Researcher: Which surface of the target does this nanobody cover?

Modeller: A largely helical patch on a heme-degrading domain-containing protein from Bacillota. It spans helices near both ends of the chain, with charged and polar side chains around a pair of leucines. Every structure here, and every gain, loss or tie, is a computational estimate rather than a measurement.

Researcher: The target sequence is: MDKTKLLEQEQTLQFEAFTHATGLDIALRIIAKVKERAKKTVGIRIVHNDLLILHYLMDGRGESPWLNRKEKTVMDSGHSSLHTFLYAEEVPEFKAWESNPEYAVCGGGFPIIENGEVTGVICVSGLDHLEDHNLIVESIGEVLLQTA

The starting nanobody is: QVQLQESGGGLVQAGGSLRLSCTTSGFTLDTVIMSWFRQAPGEEREFVGAIFGFSGYTYYADSVKGRFTISRDNAKNTFYLQMNSLKTEDTAVYYCAALGVSVDSSGNLKRVLYWGQGTQVTVSS

In silico complex, binder last:
Amino acid sequence: MDKTKLLEQEQTLQFEAFTHATGLDIALRIIAKVKERAKKTVGIRIVHNDLLILHYLMDGRGESPWLNRKEKTVMDSGHSSLHTFLYAEEVPEFKAWESNPEYAVCGGGFPIIENGEVTGVICVSGLDHLEDHNLIVESIGEVLLQTA
Amino acid sequence: QVQLQESGGGLVQAGGSLRLSCTTSGFTLDTVIMSWFRQAPGEEREFVGAIFGFSGYTYYADSVKGRFTISRDNAKNTFYLQMNSLKTEDTAVYYCAALGVSVDSSGNLKRVLYWGQGTQVTVSS
């Protein structure tokens, strides 16, 4: 994924209105994809308007700081956590986050964007970080196409 | 100026195959989600499948999975729907659509779904 295409992805994958039901639908699509594709399982965390609306650990997952770290990274950067990974060599703040245990400079966090405003985050942790990112964006895209 | 134009529709017997094309202009194929919808008379428009420009990921409705395949040719700005093992219930007007963004009069980015004009597919028994 080149850096420019990642920013365009954020612009395309926006919502007119994100509801708690939308969040559940996305989480269920992520779980289904993991069951089809992977030998591992994931944790999913969704925060909207400062409310934790979903925190789900698939069987075999224990508590992990990665979901919270991805949340903070997205909310503090205003971008996906994969964006901070790709731009770390150009943005000193993102580079500094690589050694800060509060942040996760890797894929698996994606902003909830409503009419150009970041209102929350969807986080996935458990697979390779690019796979974690793709689970989120593919599931958002499916929801947007279903409501077209 | 965004434009989508379907072609390749027609009459085909059940069990047959047909390939639809959607020629696009006014956007970059790598930055949109290209999709196919269909609508039979008296029914609501139904999602058929999509290809994600960012990754090439494809996603299909259950009713067509395994029979229909979406592909793209970026050099020709064209998306395809290959329809195999056609059934009479596949009879519909097929639309291509592009999910992307535009800039409104206030300078804000807005999600937009652009539609083609549709092409008729009729599957006879």

Numbering runs sequentially along each chain, not by an antibody scheme. Each mutant is compared with the incumbent, the best design so far. Summarise what the Y57R swap does to binding.

Modeller: Predicted binding is greatly reduced. The binder's Tyr57, in CDR2, hydrogen-bonds to the target's Lys33 and Glu142 and rests against Glu138. With arginine, the binder has no reliable placement. Nearby glutamates might seem to welcome a positive charge, but the ring is lost and Lys33 may repel it.

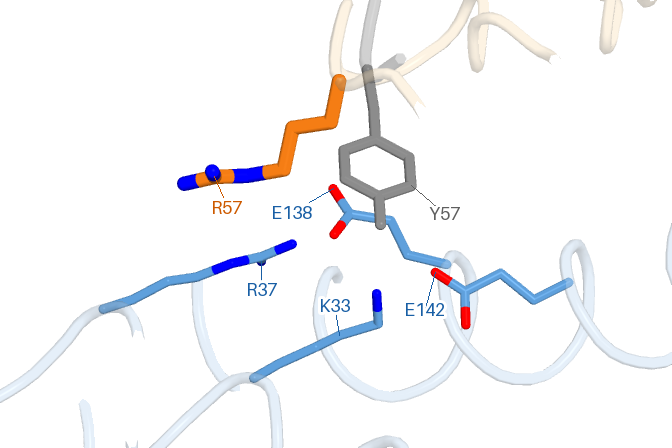
Y57R, with the old side chain in gray, the new one in orange, and target residues Lys33, Arg37, Glu138 and Glu142 in blue. The close-ups each come from a single predicted structure, whose polar contacts are dashed; some don't hold up in repeat predictions, and the text doesn't count them.

Researcher: Is K110L an upgrade?

Modeller: No, it is predicted to be more of a sidegrade. The binder's Lys110, in CDR3, only grazes the target's Asn115, and leucine makes no lasting contact. The charge apparently contributes little, and the incumbent stays.

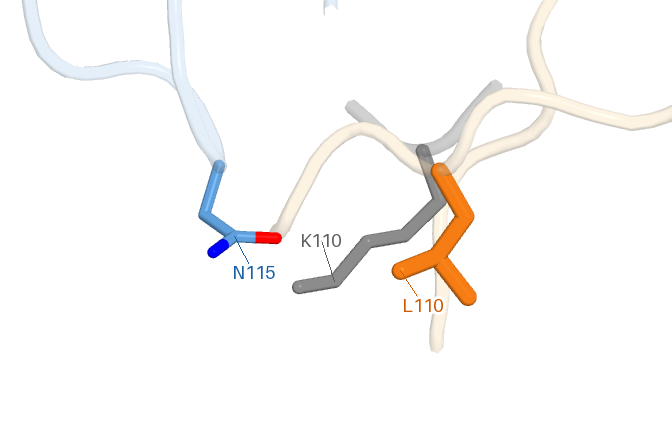
K110L with the target's Asn115.

Researcher: Say whether A50S hurts or helps.

Modeller: It hurts predicted binding. Alanine and serine at this CDR2 position both just brush the target's Leu145. The mutant ranks lower even though the binder's Arg111 gains a hydrogen bond to the backbone of the target's Gln14. A hydroxyl may be unwelcome beside a leucine, but the contacts do not clearly explain the loss.

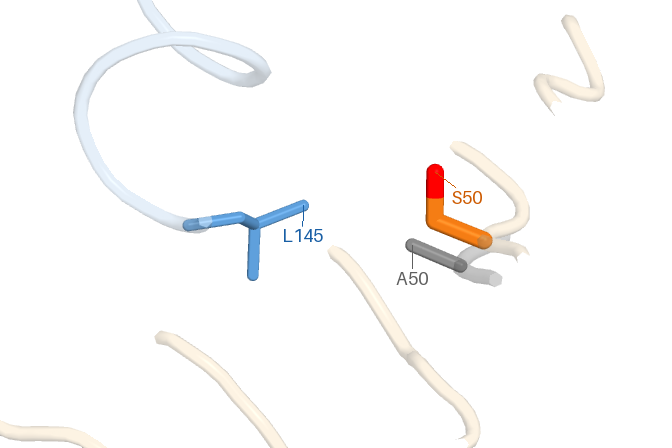
A50S with the target's Leu145.

Researcher: Suppose Y57D were introduced. What would happen to binding?

Modeller: It would be expected to weaken sharply. Aspartate is too short to reproduce the tyrosine's reach to the target's Lys33 and Glu142, and no trustworthy complex emerges. Its negative charge may also sit badly near the target's Glu138 and Glu142.

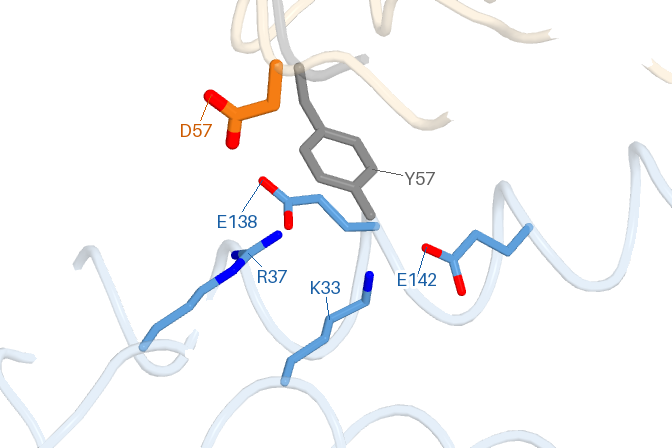
Y57D with the target's Lys33, Arg37, Glu138 and Glu142.

Researcher: Would one anticipate the F52Y mutant binding less well than the incumbent?

Modeller: Yes, much weaker binding is anticipated. The binder's Phe52, in CDR2, lies on the target's Glu138, Gly141 and Leu145, where glycine's lack of a side chain lets a ring approach the helix closely. The tyrosine mutant finds no convincing fit. Only a hydroxyl is added, which suggests the spot lacks room or a polar partner for it.

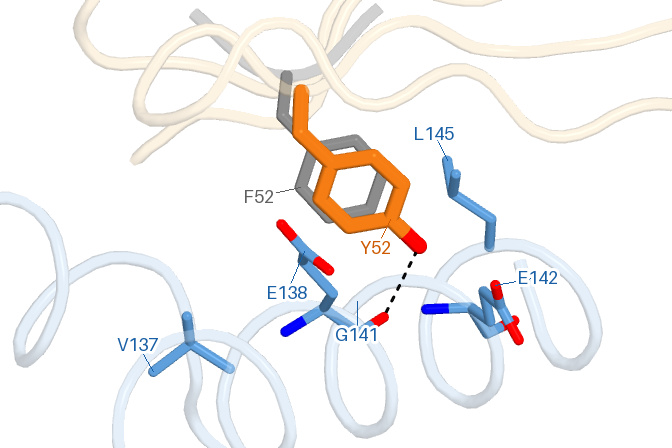
F52Y with the target's Glu138, Gly141, Glu142 and Leu145.

Researcher: Does L109T make the association less stable?

Modeller: No, computed stability is about the same. The binder's Leu109, in CDR3, skims the target's Gln11 and Gln14, while threonine skims only Gln14. The binder's Arg111 picks up a hydrogen bond to the Gln14 backbone, with no evident net benefit.

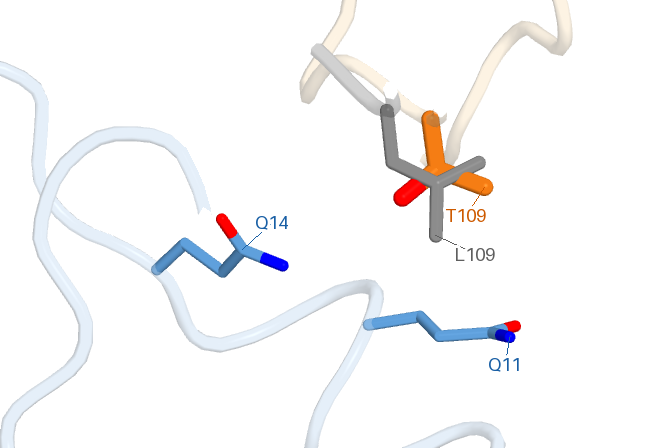
L109T with the target's Gln11 and Gln14.

Researcher: Summarise the consequence of Y57K.

Modeller: Modelled binding falls steeply. The tyrosine's links to the target's Lys33, Glu138 and Glu142 give way to an uncertain docking. Since either charge does poorly here, I infer that the site suits a neutral ring whose hydroxyl can both donate and accept hydrogen bonds.

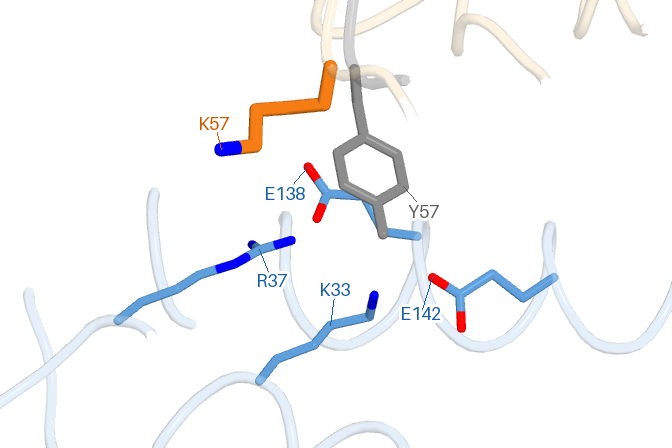
Y57K with the target's Lys33, Arg37, Glu138 and Glu142.

Researcher: Is F54W an upgrade?

Modeller: Yes, a predicted upgrade, and this mutant becomes the incumbent. The binder's Phe54, in CDR2, sits against the target's Gln9 and Thr12. Tryptophan keeps those contacts and also reaches Lys5 and Leu13. Its larger ring system probably helps by covering more of the target's N-terminal helix.

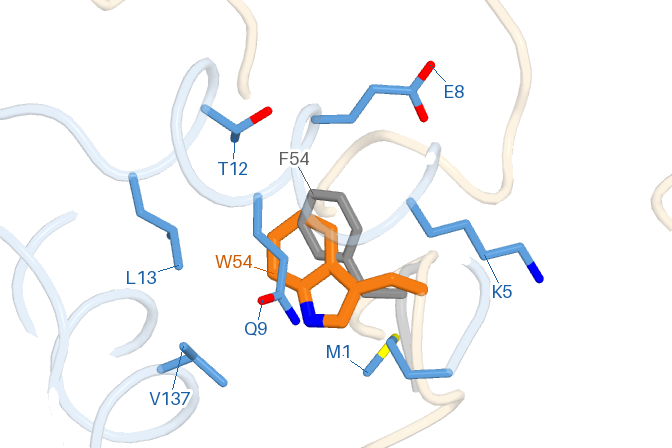
F54W with target residues including Lys5, Gln9, Thr12 and Leu13.

Researcher: Does W54Q hurt or help?

Modeller: It hurts predicted binding badly, so tryptophan stays. Glutamine leans on the target's Lys5 and hydrogen-bonds to its backbone and to Gln9, but gives up the ring's contact with Thr12 and Leu13. The binder's Tyr57 also settles against the target's Lys33 and Arg37. These additions seem unable to replace a broad aromatic face, perhaps because exposed hydrogen bonds must compete with water.

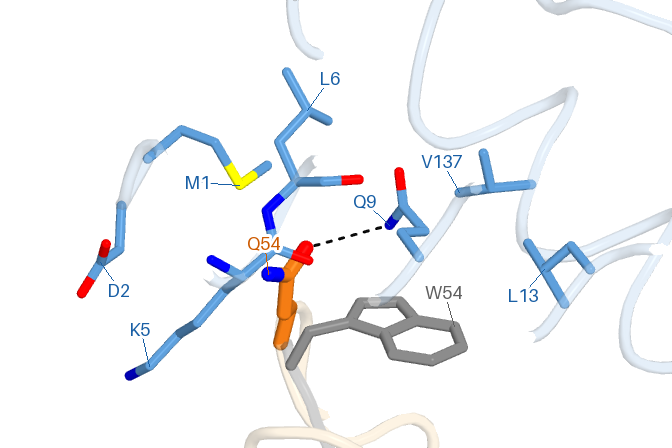
W54Q with target residues including Lys5, Gln9 and Leu13.

Researcher: Suppose L113F were introduced. What then?

Modeller: Binding would be expected to improve greatly, and the swap joins F54W in the incumbent. The binder's Leu113, in CDR3, meets only the target's Ala148, whereas phenylalanine also reaches Leu145. Elsewhere on the binder, framework residue Phe37 now meets Ala148, Ala50 closes onto Leu145, and Arg111 forms a salt bridge with the target's Glu16. The ring plausibly completes a hydrophobic cluster around the target's C-terminal end and seats its neighbours better.

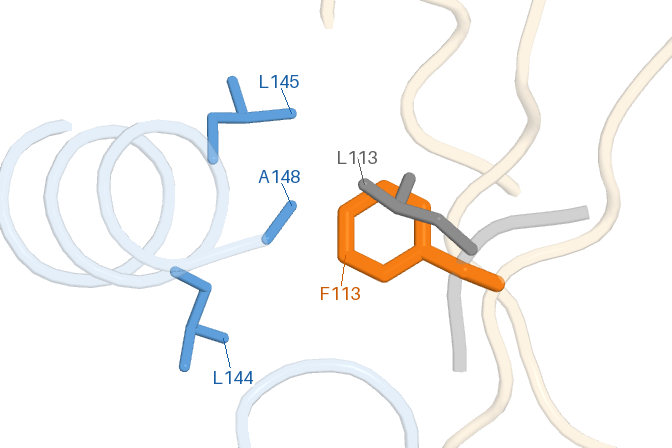
L113F with the target's Leu144, Leu145 and Ala148.

Researcher: Would one anticipate weaker binding from F52R?

Modeller: Yes, far weaker binding is anticipated. The ring lying across the target's Glu138, Gly141 and Leu145 is gone, and the mutant cannot be placed with any assurance. Despite the acidic residues nearby, this spot appears to call for a nonpolar surface.

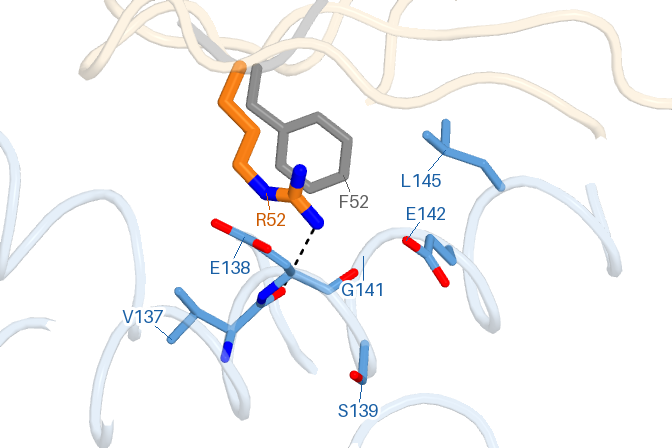
F52R with the target's Glu138, Gly141, Glu142 and Leu145.

Researcher: Does V32I destabilise the association?

Modeller: No, predicted stability hardly moves. Neither valine nor isoleucine at this CDR1 position keeps in touch with the target, so the extra carbon presumably has nothing to cover. The swap is not kept.

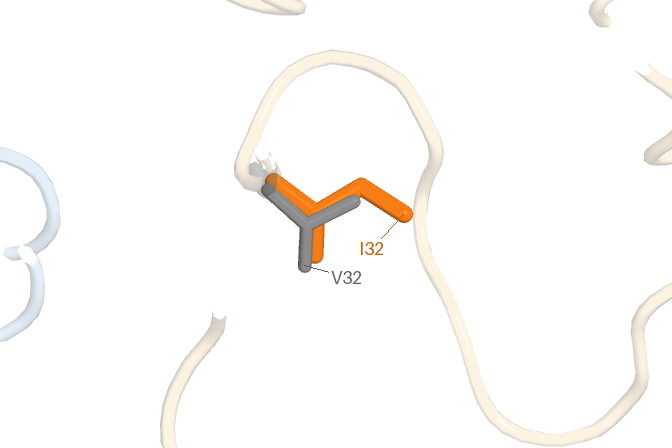
V32I, with no target residue near enough to be drawn.

Researcher: Summarise the effect of V101I.

Modeller: Predicted binding is essentially unaltered. The binder's Val101, in CDR3, rests on the target's Gln11, and isoleucine extends to Thr12 as well. That added contact brings no clear reward, so valine stays.

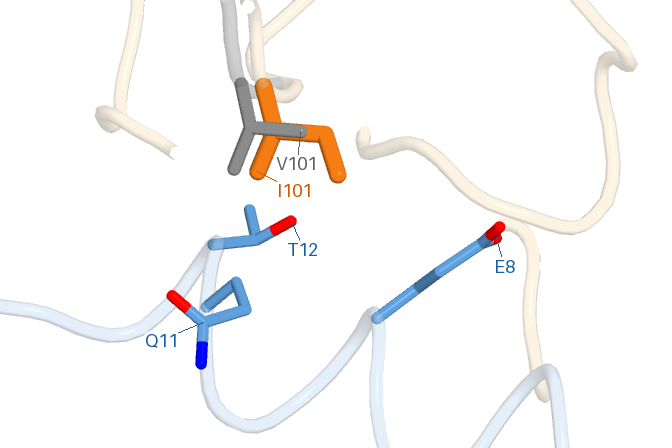
V101I with the target's Glu8, Gln11 and Thr12.

Researcher: Is T31S an upgrade?

Modeller: No, the prediction is a sidegrade, and the incumbent holds. Threonine and serine at this CDR1 position both lie against the target's Glu8, which suggests that threonine's methyl group is dispensable.

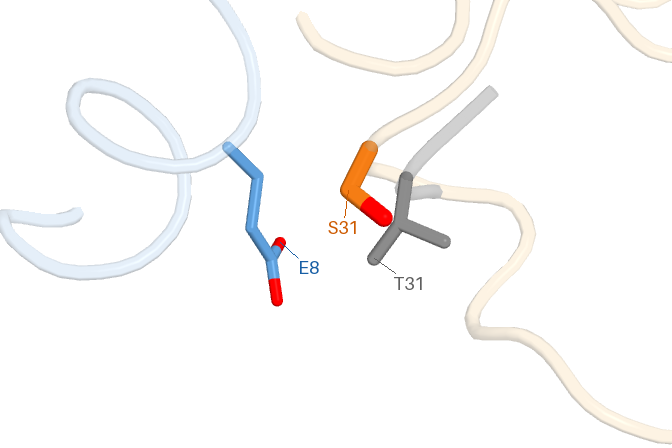
T31S with the target's Glu8.

Researcher: Say whether L99S hurts or helps.

Modeller: It hurts modelled binding. In the incumbent, Leu99 of CDR3 spans the target's Thr12 and Leu144, touching both helices. Serine scarcely reaches Thr12 and loses Leu144, and the salt bridge from the binder's Arg111 to the target's Glu16 disappears. A small polar residue probably leaves a gap that leucine fills.

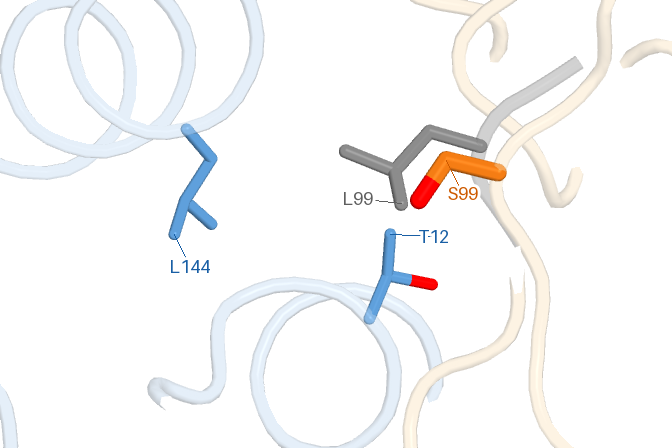
L99S with the target's Thr12 and Leu144.

Researcher: Suppose the binder carried G100R. What would happen?

Modeller: Binding would be expected to weaken severely. Gly100, in CDR3, lightly touches the target's Thr12, while arginine holds no consistent contact. The binder also loses Leu109's contact with the target's Gln11 and Arg111's salt bridge to Glu16. The loop may need glycine's small size or backbone freedom to keep its shape.

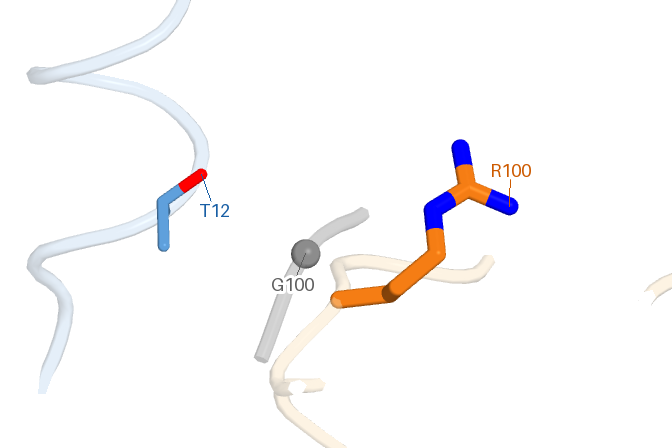
G100R with the target's Thr12.

Researcher: Would one anticipate L109W binding less well than the incumbent?

Modeller: No, comparable binding is anticipated, and leucine stays. In this incumbent, Leu109 lies against the target's Gln11, and tryptophan does the same. With threonine also neutral in the starting design, the position seems tolerant of different sizes.

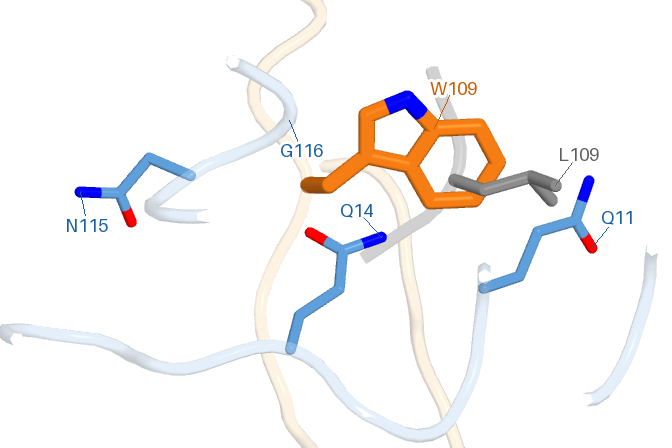
L109W, with the old binder laid onto the new pose, beside the target's Gln11, Gln14, Asn115 and Gly116.

Researcher: Does F52K make the association less stable?

Modeller: Yes, it is predicted to become far less stable. The ring's contacts with the target's Glu138, Gly141 and Leu145 vanish, and the binder docks differently, with its Lys52 forming a salt bridge to the target's Asp25. That bridge belongs to a poorer arrangement. As with tyrosine and arginine, added polarity seems incompatible with the original seat.

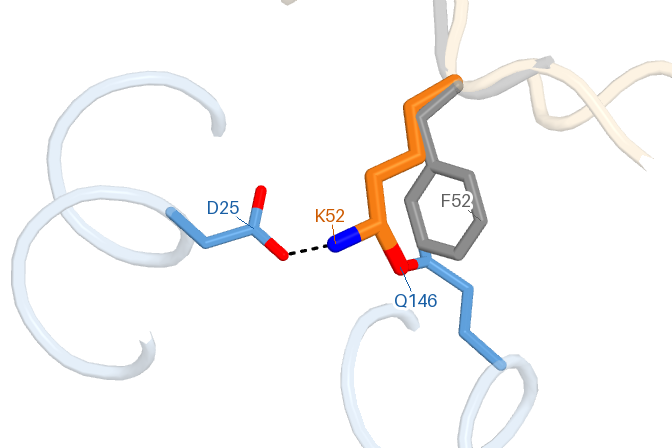
F52K, with the old binder laid onto the new pose, beside the target's Asp25 and Gln146.

Researcher: Which design ranks best overall?

Modeller: The mutant carrying F54W and L113F. It is predicted to bind far better than the start, and its interface is modelled with confidence. Its sequence is: QVQLQESGGGLVQAGGSLRLSCTTSGFTLDTVIMSWFRQAPGEEREFVGAIFGWSGYTYYADSVKGRFTISRDNAKNTFYLQMNSLKTEDTAVYYCAALGVSVDSSGNLKRVFYWGQGTQVTVSS

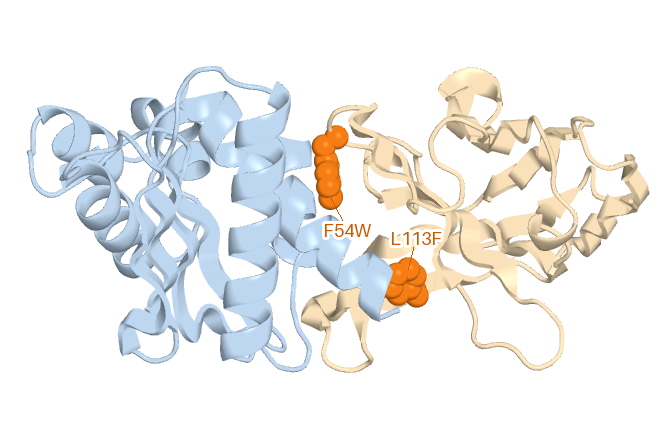
The whole final complex, with the target in pale blue, the binder in pale orange, and the F54W and L113F side chains as orange spheres.

Researcher: What does this target want from a binder?

Modeller: The predictions favor aromatic side chains laid against its helices. The binder's Trp54 covers the target's Met1, Gln9, Thr12 and Leu13 in the final model, and its Phe113 covers Leu145 and Ala148. Both outrank smaller residues. The binder's Phe52 supplies a nonpolar ring over the target's Gly141, and its Tyr57 a hydroxyl between Lys33 and Glu142.

In support, they favor a binder with a small nonpolar Ala50, a hydrophobic Leu99 and a compact Gly100. The swaps at binder positions 31, 32, 101, 109 and 110 make little difference. They disfavor charge at 52 or 57, even a hydroxyl at 52, serine at 50 or 99, arginine at 100, and trading the ring at 54 for glutamine's hydrogen bonds.